User: How can a binder grip a helical surface where acidic and amide side chains, which need polar partners, sit among greasy ones? My target is the ribosomal subunit interface protein from the Parcubacteria group, and my binder is a nanobody.

Target sequence: MRVLIKTTNFSLTPALENLIQEKLVLPVEKLIAKIDEKTNIIFDIELAKTSQRHQKGRIWRAEAQLSLPGRKTPLRAEAVAESLRIAVDETKKEILREIKKYRHKN

Starting nanobody: QVQLQESGGGLVEAGGSLRLSCLGSGLTSSVFAIGWFRQAPGKEREFVASIGWIFGTTNYADSVKGRFTISRDNAKNTVYLQMSSLKPEDTAVYYCAGGRTGEWWVWGQGTQVTVSS

A model of the two together, with the target as the first chain:
């Protein structure tokens, strides 16, 4: 699985990298391991700090996209939260549900 | 079953350059970072630089900032330490390590770097 990351309005630190790898990348990798043996699965991660006042302190956004065989569009999940950790965890929960649906259909 | 093998050490004049290599086998997403450490005779082992295995985030000790550059080639399972403007104080055994920031659980055998004046 090839992992790509983009960040907006903040810098990725080693501690944040460890968090994303442990909480998001590894769980996804485990679920798709048999599919990934055939290679070329792409996992796109986007993380952002927003300044929108309407969010009540929910200024962190996480988005994940997973490109899988037999689909024209990637599986997609996103969350907005008051911390990056919460946004990443909610995004993980959603993308894992989408992967499980994909595996049942295919 | 992660294994690390250093190479590229040697003798170099002060102001010179060397590139160290760390070849990994069994590297997976469970390895969070690759780091370089060094130990001079009679001194404690010290951190030099690290790079995130997946995302490539770098970190450097203050003593090497601007002189050393860490990089990776994931297709070759290799991490490089480009050392420039070398000083006699950089003389040490250099170790490659795998783990994560603050917790390093696999180590290479070390390669000697000697900087003469």
């Amino acid at each position: 699985m090839r992992v790509l990351i983009k960040t907006t309005n903040f810098s990725l630190t080693p501690a944040l990298e460890n968090l994303i790898q442990e909480k998001l990348v590894l769980p996804v990798e485990k679920l798709i391991a048999k599919i990934d043996e055939k290679t070329n699965i792409i996992f796109d991660i986007e993380l952002a700090k927003t300044s929108q006042r309407h969010q009540k302190g929910r200024i962190w956004r996480a988005e994940a996209q997973l490109s899988l065989p037999g689909r024209k569009t990637p599986l997609r999940a996103e969350a907005v939260a008051e911390s990056l950790r919460i946004a990443v965890d909610e995004t993980k929960k959603e993308i894992l549900r989408e992967i499980k649906k994909y595996r049942h259909k295919n | 079953q992660v294994q690390l093998q250093e190479s590229g050490g040697g003798l170099v004049e002060a102001g010179g350059s060397l590139r160290l290599s760390c070849l990994g086998s069994g590297l997976t997403s469970s390895v969070f970072a690759i780091g370089w450490f060094r130990q001079a005779p009679g001194k404690e082992r010290e951190f030099v630089a690290s790079i995130g295995w997946i995302f490539g985030t770098t970190n450097y000790a203050d003593s090497v900032k601007g002189r050393f550059t860490i990089s990776r080639d994931n297709a070759k399972n290799t991490v490089y330490l480009q050392m420039s403007s070398l000083k006699p104080e950089d003389t040490a055994v250099y170790y490659c390590a795998g783990g994560r920031t603050g917790e390093w659980w696999v180590w290479g055998q070390g390669t000697q770097v000697t900087v003469s004046s």

Advisor: Every structure and binding outcome here is a computational prediction, not a measurement. Numbering runs sequentially along each chain, with no antibody scheme.

In the starting design, our first baseline, CDR1 residues S29 and V31 hydrogen-bond to target Q21, and binder F32 lies against the same helix. In CDR2, I54 and F55 reach the target's neighboring strand, while binder T57 bonds to target E17. In CDR3, R100 pairs with target E22, and T101 touches target P14.

User: Assess whether F55->L damages binding to the target.

Advisor: It does; predicted binding suffers. F55 rests against target V3, I5, L12, E17 and I20, a mostly hydrophobic patch. With leucine, the nanobody has no reliable placement, which suggests that hydrophobicity alone cannot replace the ring here.

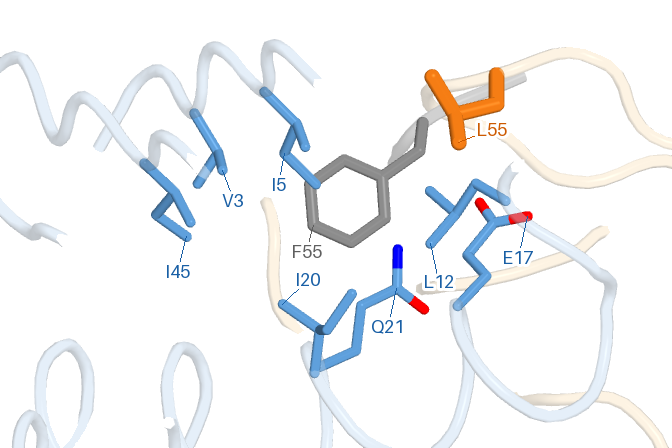
F55->L near target V3, I5, L12 and I20, with the old side chain gray, the new one orange and target residues blue. Throughout, dashed lines are the polar contacts of just the one model drawn; the description keeps to bonds found in a majority of the models.

User: Do S30->H, T57->V and T101->R together leave binding unchanged?

Advisor: No, computed binding goes down. In the baseline, S30 grazes the target, T57 hydrogen-bonds to target E17, and T101 meets target P14. The new arrangement is uncertain, and no single edit can be blamed.

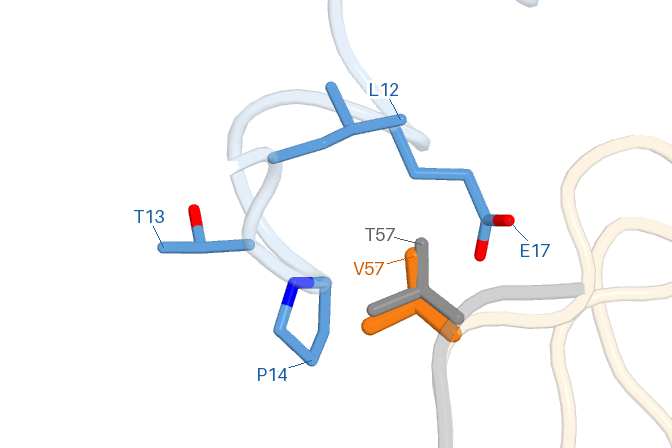
T57->V beside target L12, T13, P14 and E17.

User: Can you tell me how binding shifts, if at all, with I54->N, F55->M and T101->I?

Advisor: It is predicted to shift downward. Binder I54 and F55 both cover target V3, and T101 touches target P14. A polar amide and a flexible methionine may cover the hydrophobic patch less well, but no dependable structure emerges to separate the edits.

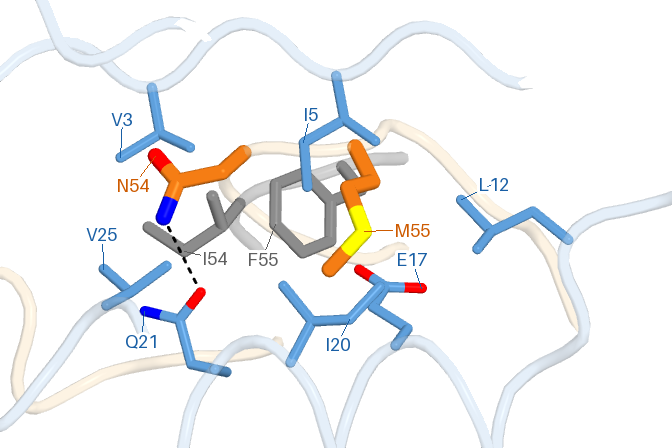
F55->M and I54->N near target V3, I5, I20 and Q21.

User: If the baseline acquires F55->V, which direction would binding move?

Advisor: Downward, the prediction says. Valine is short and branches near the backbone, so it probably cannot span the target from V3 to I20 as phenylalanine does. Its own contacts remain unresolved.

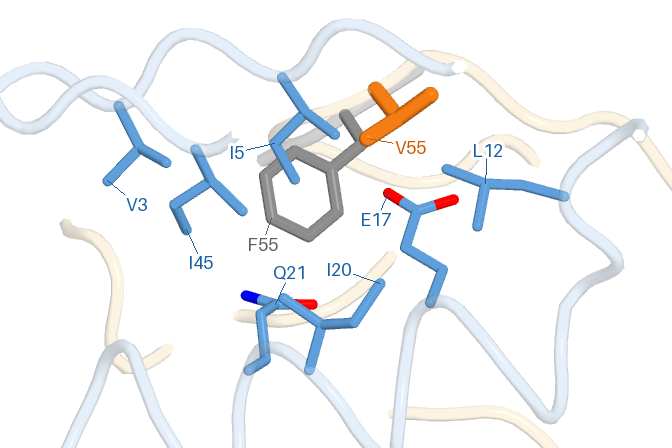
F55->V with target V3, I5, L12 and I20.

User: Assess whether S30->N, G52->T and F55->N damage binding.

Advisor: They do; modelled binding suffers. Binder S30 and G52 only skim the target, while F55 is well packed. A polar group facing that hydrophobic patch could be costly, as could added bulk near target E17, but this design gives no clear complex to inspect.

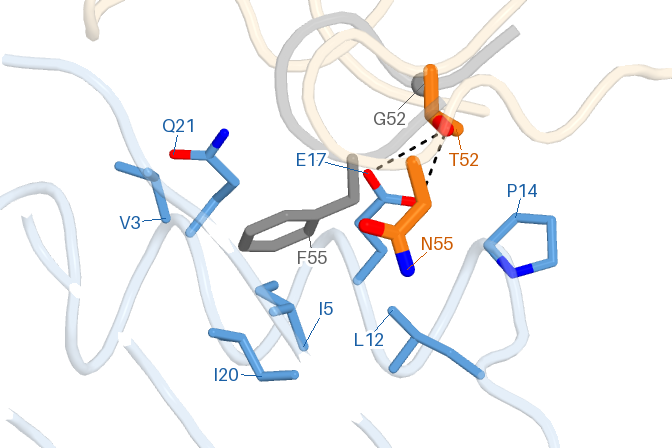
F55->N and G52->T near target I5, L12, E17 and I20.

User: Does T101->L leave binding unchanged?

Advisor: No, predicted binding goes down. T101 leans on target P14, and the leucine design has no settled position. Leucine could in principle pack against proline too, so the contacts don't explain the loss.

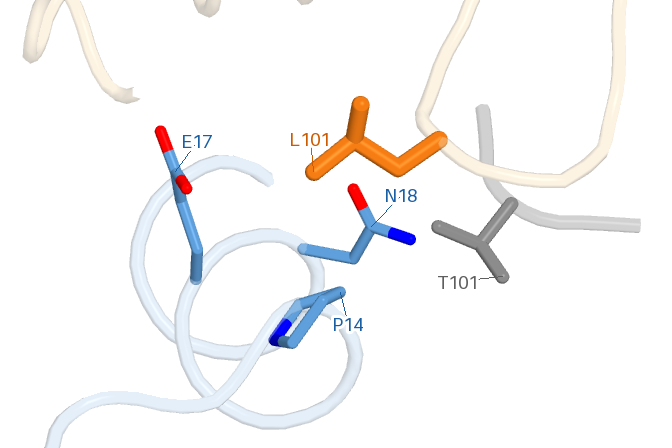
T101->L beside target P14, E17 and N18.

User: How does binding shift, if at all, with F32->A?

Advisor: It shifts downward in the prediction. F32 lies across target N18, Q21, E22 and L26; a flat ring can pack against the carbon stems even of polar residues. Alanine presumably leaves that surface uncovered, and the binder's placement becomes doubtful.

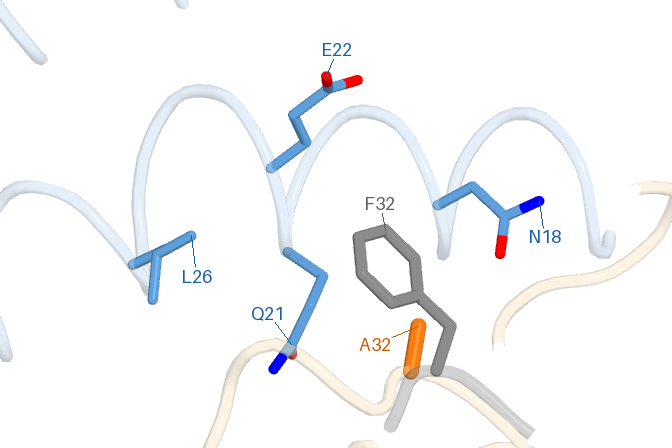
F32->A with target N18, Q21, E22 and L26.

User: Suppose the baseline acquires S30->Y, G52->T and T57->F. Which way would binding move?

Advisor: Downward is the expectation. Every edit adds bulk, at the lightly engaged S30 and G52 and at T57, which fits against target T13, P14 and E17. Crowding is plausible, though no trustworthy geometry shows where.

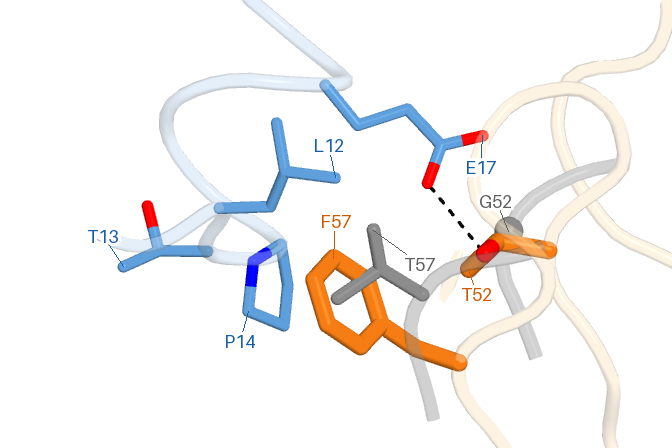
T57->F and G52->T near target L12, T13, P14 and E17.

User: Assess whether F55->A, T101->R and G102->D damage binding.

Advisor: They don't; predicted binding improves greatly, and this design becomes the baseline. A55 gives up the ring's broad packing but touches target E17 and forms a backbone hydrogen bond with it. Binder W53 and I54 gain backbone bonds to that glutamate too, and I54 trades target V3 for I5. In CDR3, R101 forms a salt bridge with target E22, while R100 loses its own bridge and its contact with target N18. Binder D102, like the glycine before it, makes no lasting contact.

The small alanine may let CDR2 settle around target E17 while the arginine secures CDR3, but none of these edits can take the credit alone.

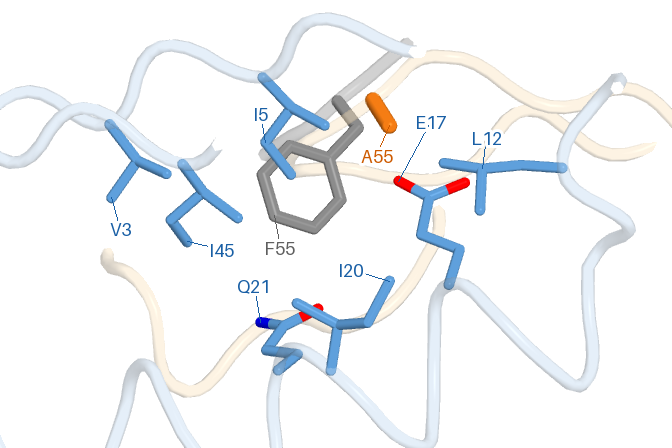
F55->A near target V3, I5, L12, E17 and I20.

User: Do G52->R, I54->N and A55->H leave binding unchanged?

Advisor: No, computed binding goes down sharply. All three positions sit by target E17, and I54 also packs against target I5, I20 and Q21. Larger neighbors and a lost hydrophobic side chain may disrupt the loop's fit, although the new contacts cannot be established.

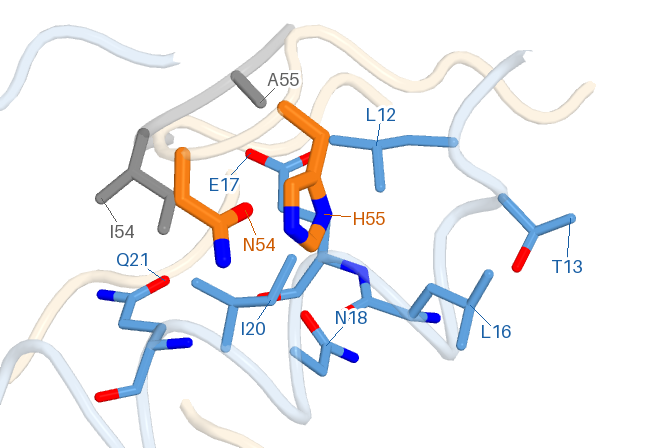
I54->N and A55->H laid onto the earlier design's pose, near target E17, I20 and Q21.

User: Can you tell me how binding shifts with I54->F alone?

Advisor: It is predicted to shift far downward. I54 fits between the target's strand at I5 and its helix at I20. Phenylalanine is also hydrophobic, yet yields no convincing complex, so size and shape probably matter here.

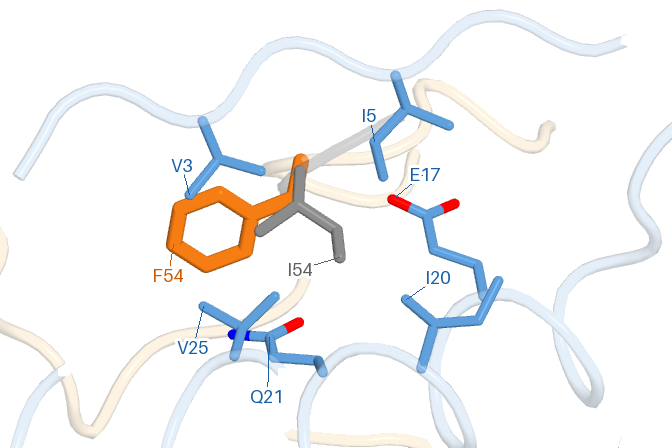
I54->F overlaid on the earlier design's pose, with target V3, I5, I20 and Q21.

User: If the baseline acquires S29->D, where would binding go?

Advisor: Steeply downward, by the prediction. Binder S29 has a backbone hydrogen bond with target Q21 and also bonds to target E29. Aspartate would put a negative charge beside that glutamate, so repulsion is a reasonable inference, though the resulting structure is uncertain.

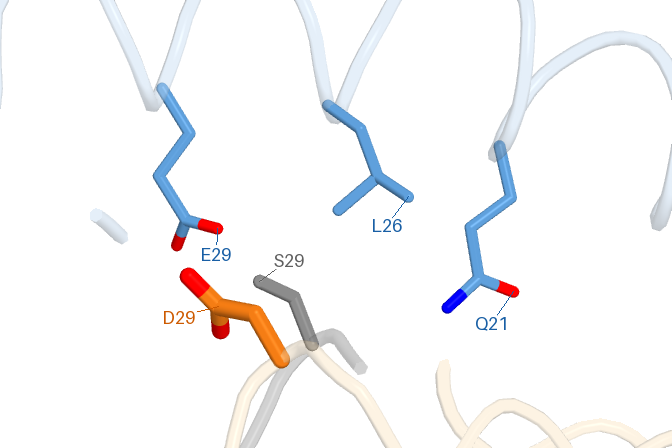
S29->D laid onto the earlier design's pose, beside target Q21, L26 and E29.

User: Assess whether T57->V damages binding.

Advisor: It doesn't; modelled binding improves, and V57 joins the baseline. Valine resembles threonine in shape, with a methyl replacing the hydroxyl. It loses the side-chain hydrogen bond to target E17 but keeps the backbone bond and the packing against target L12, T13, P14 and E17. Binder N59 now touches target P14 and binder R101 reaches target N18, while W53 loses its backbone bond to the target.

A nonpolar group seems to suit this spot. Both T57->V and T101->R appear in an earlier, weaker design, so that predicted loss may reflect S30->H or the different surrounding residues.

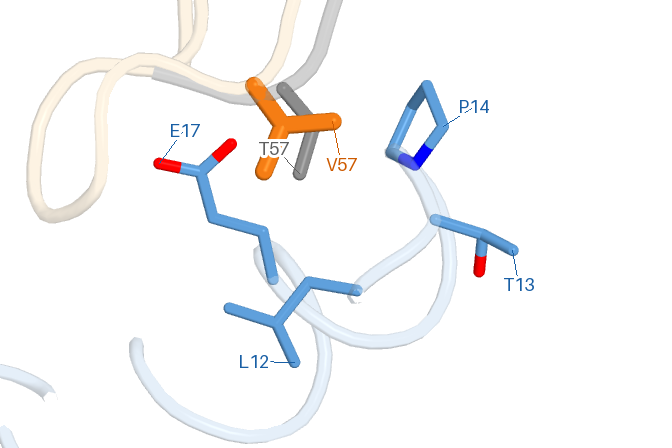
T57->V with target L12, T13, P14 and E17.

User: Does R101->L leave binding unchanged?

Advisor: No, predicted binding falls a long way. R101 lies against target N18 and forms the salt bridge with target E22, whereas leucine touches only target A15. Binder I54 also loses target I20, and binder N59 loses target P14, although W53 regains its bond to target E17. The charge pair probably helps position the wider interface.

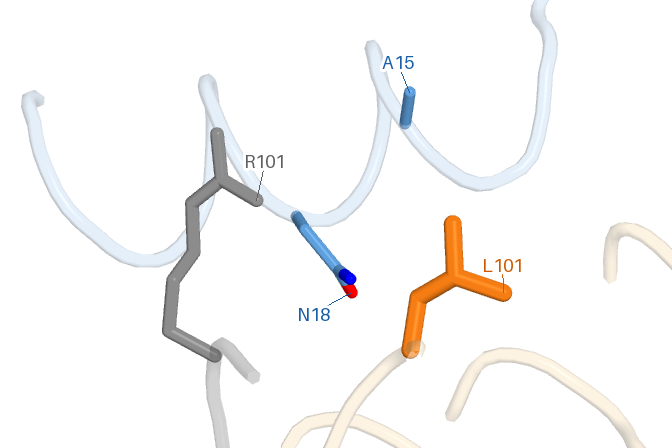
R101->L near target A15 and N18, with the old binder laid onto the new pose.

User: How does binding shift, if at all, with G52->R, V57->F and R101->A?

Advisor: It shifts far downward in the prediction. Alanine cannot keep the salt bridge to target E22, and the other edits add bulk near target P14 and E17. Any of these could contribute, and no reliable arrangement distinguishes them.

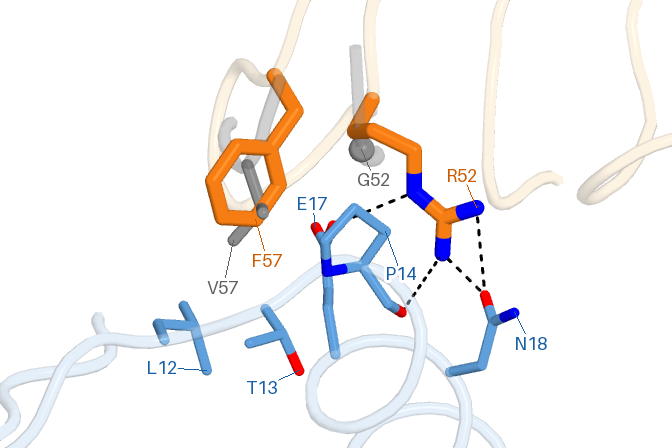
V57->F and G52->R near target L12, T13, P14 and E17.

User: Suppose the baseline acquires F32->Y, G52->S and R101->F. Which direction would binding move?

Advisor: Sharply downward is the expectation. The edits add hydroxyls to the ring lying on the target helix and beside target E17, and remove the charge that pairs with target E22. Losing that charge echoes the R101->L design, but the new contacts are unclear and the effects are entangled.

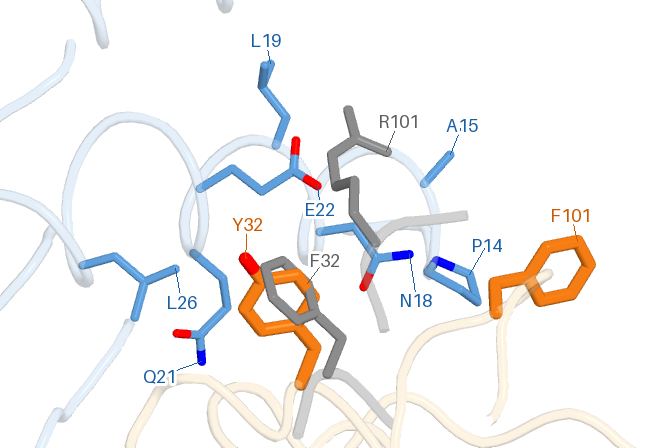
F32->Y and R101->F with target N18, Q21, E22 and L26.

User: Assess whether F32->L damages binding.

Advisor: It does; computed binding suffers badly. F32 covers target N18, Q21, E22 and L26, and with leucine the binder finds no definite seat. Together with the alanine result, this suggests that the broad, flat ring matters beyond its hydrophobicity.

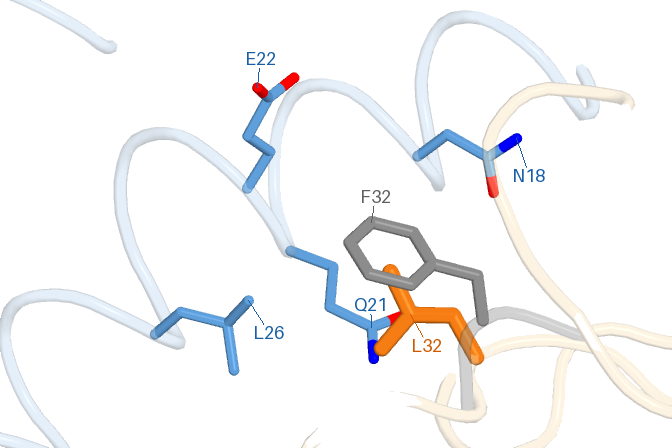
F32->L overlaid on the earlier design's pose, near target N18, Q21, E22 and L26.

User: Do I54->Y, A55->L and G56->K leave binding unchanged?

Advisor: No, predicted binding drops heavily. In the baseline, each of these residues makes a backbone hydrogen bond to target E17. Larger side chains may distort the turn, especially since glycine allows backbone angles that other residues resist. The altered loop cannot be placed on the target with confidence.

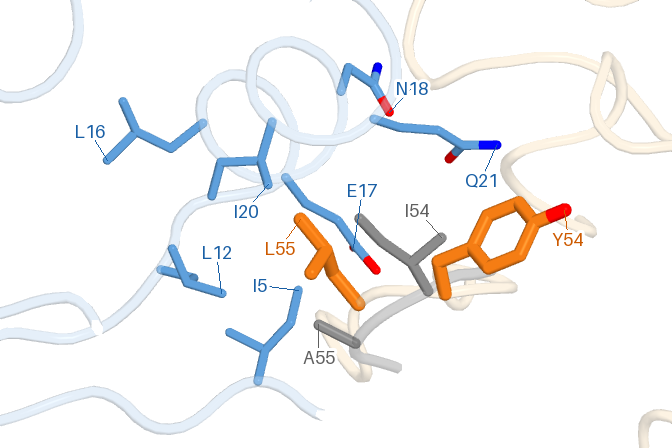
I54->Y and A55->L laid onto the earlier design's pose, near target I5, L12, E17 and I20.

User: Can you tell me how binding shifts with F32->D, G52->N and A55->H?

Advisor: It is modelled to shift far downward. Aspartate replaces the ring with a negative charge near target E22, while the other edits enlarge residues beside target E17. Lost packing, repulsion and crowding are all possible, with no credible complex to decide among them.

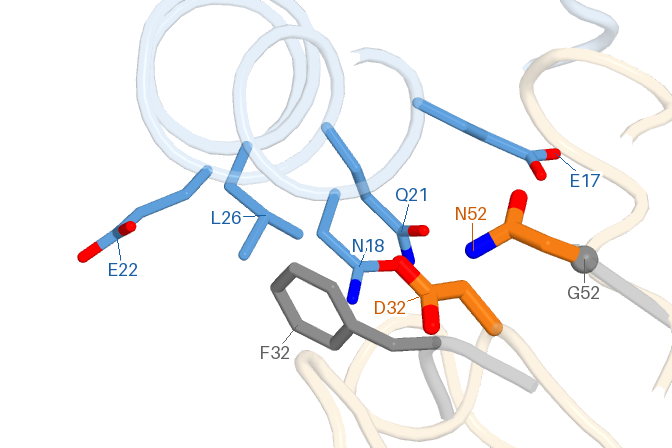
F32->D and G52->N overlaid on the earlier design's pose, with target E17, N18, Q21 and E22.

User: Which design is best overall, and what does this target want from a binder?

Advisor: The best carries F55->A, T57->V, T101->R and G102->D. Its predicted binding is far better than that of the starting design, and its interface is modelled with moderate confidence.

Final sequence: QVQLQESGGGLVEAGGSLRLSCLGSGLTSSVFAIGWFRQAPGKEREFVASIGWIAGVTNYADSVKGRFTISRDNAKNTVYLQMSSLKPEDTAVYYCAGGRRDEWWVWGQGTQVTVSS

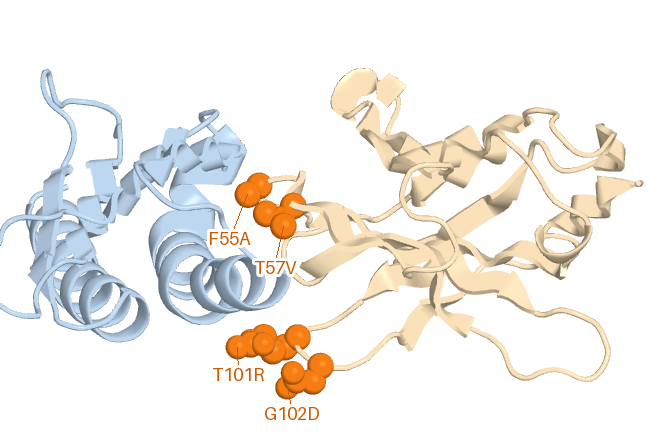
The whole final complex, with the target pale blue, the binder pale orange and side chains that differ from the start as orange spheres.

The predictions favor a compact CDR2 whose backbone, from I54 through V57, hydrogen-bonds to target E17. Its side chains supply modest hydrophobic packing: isoleucine at 54 against target I5 and I20, and valine at 57 against target L12, T13 and P14. Alanine at 55 is supported only alongside the CDR3 edits, and the role of binder D102 is unknown. Keeping glycine at 52 and 56 looks prudent, although that evidence comes only from combined edits.

Along the helix, the predictions favor phenylalanine at binder position 32, arginine at 101 to pair with target E22, and serine at 29 to bond with target E29. Binder S29 and V31 also hold target Q21 through backbone hydrogen bonds.

They disfavor an acidic residue at binder position 29, a smaller side chain at 32, an aromatic ring at 54, added bulk across CDR2, and loss of the positive charge at 101.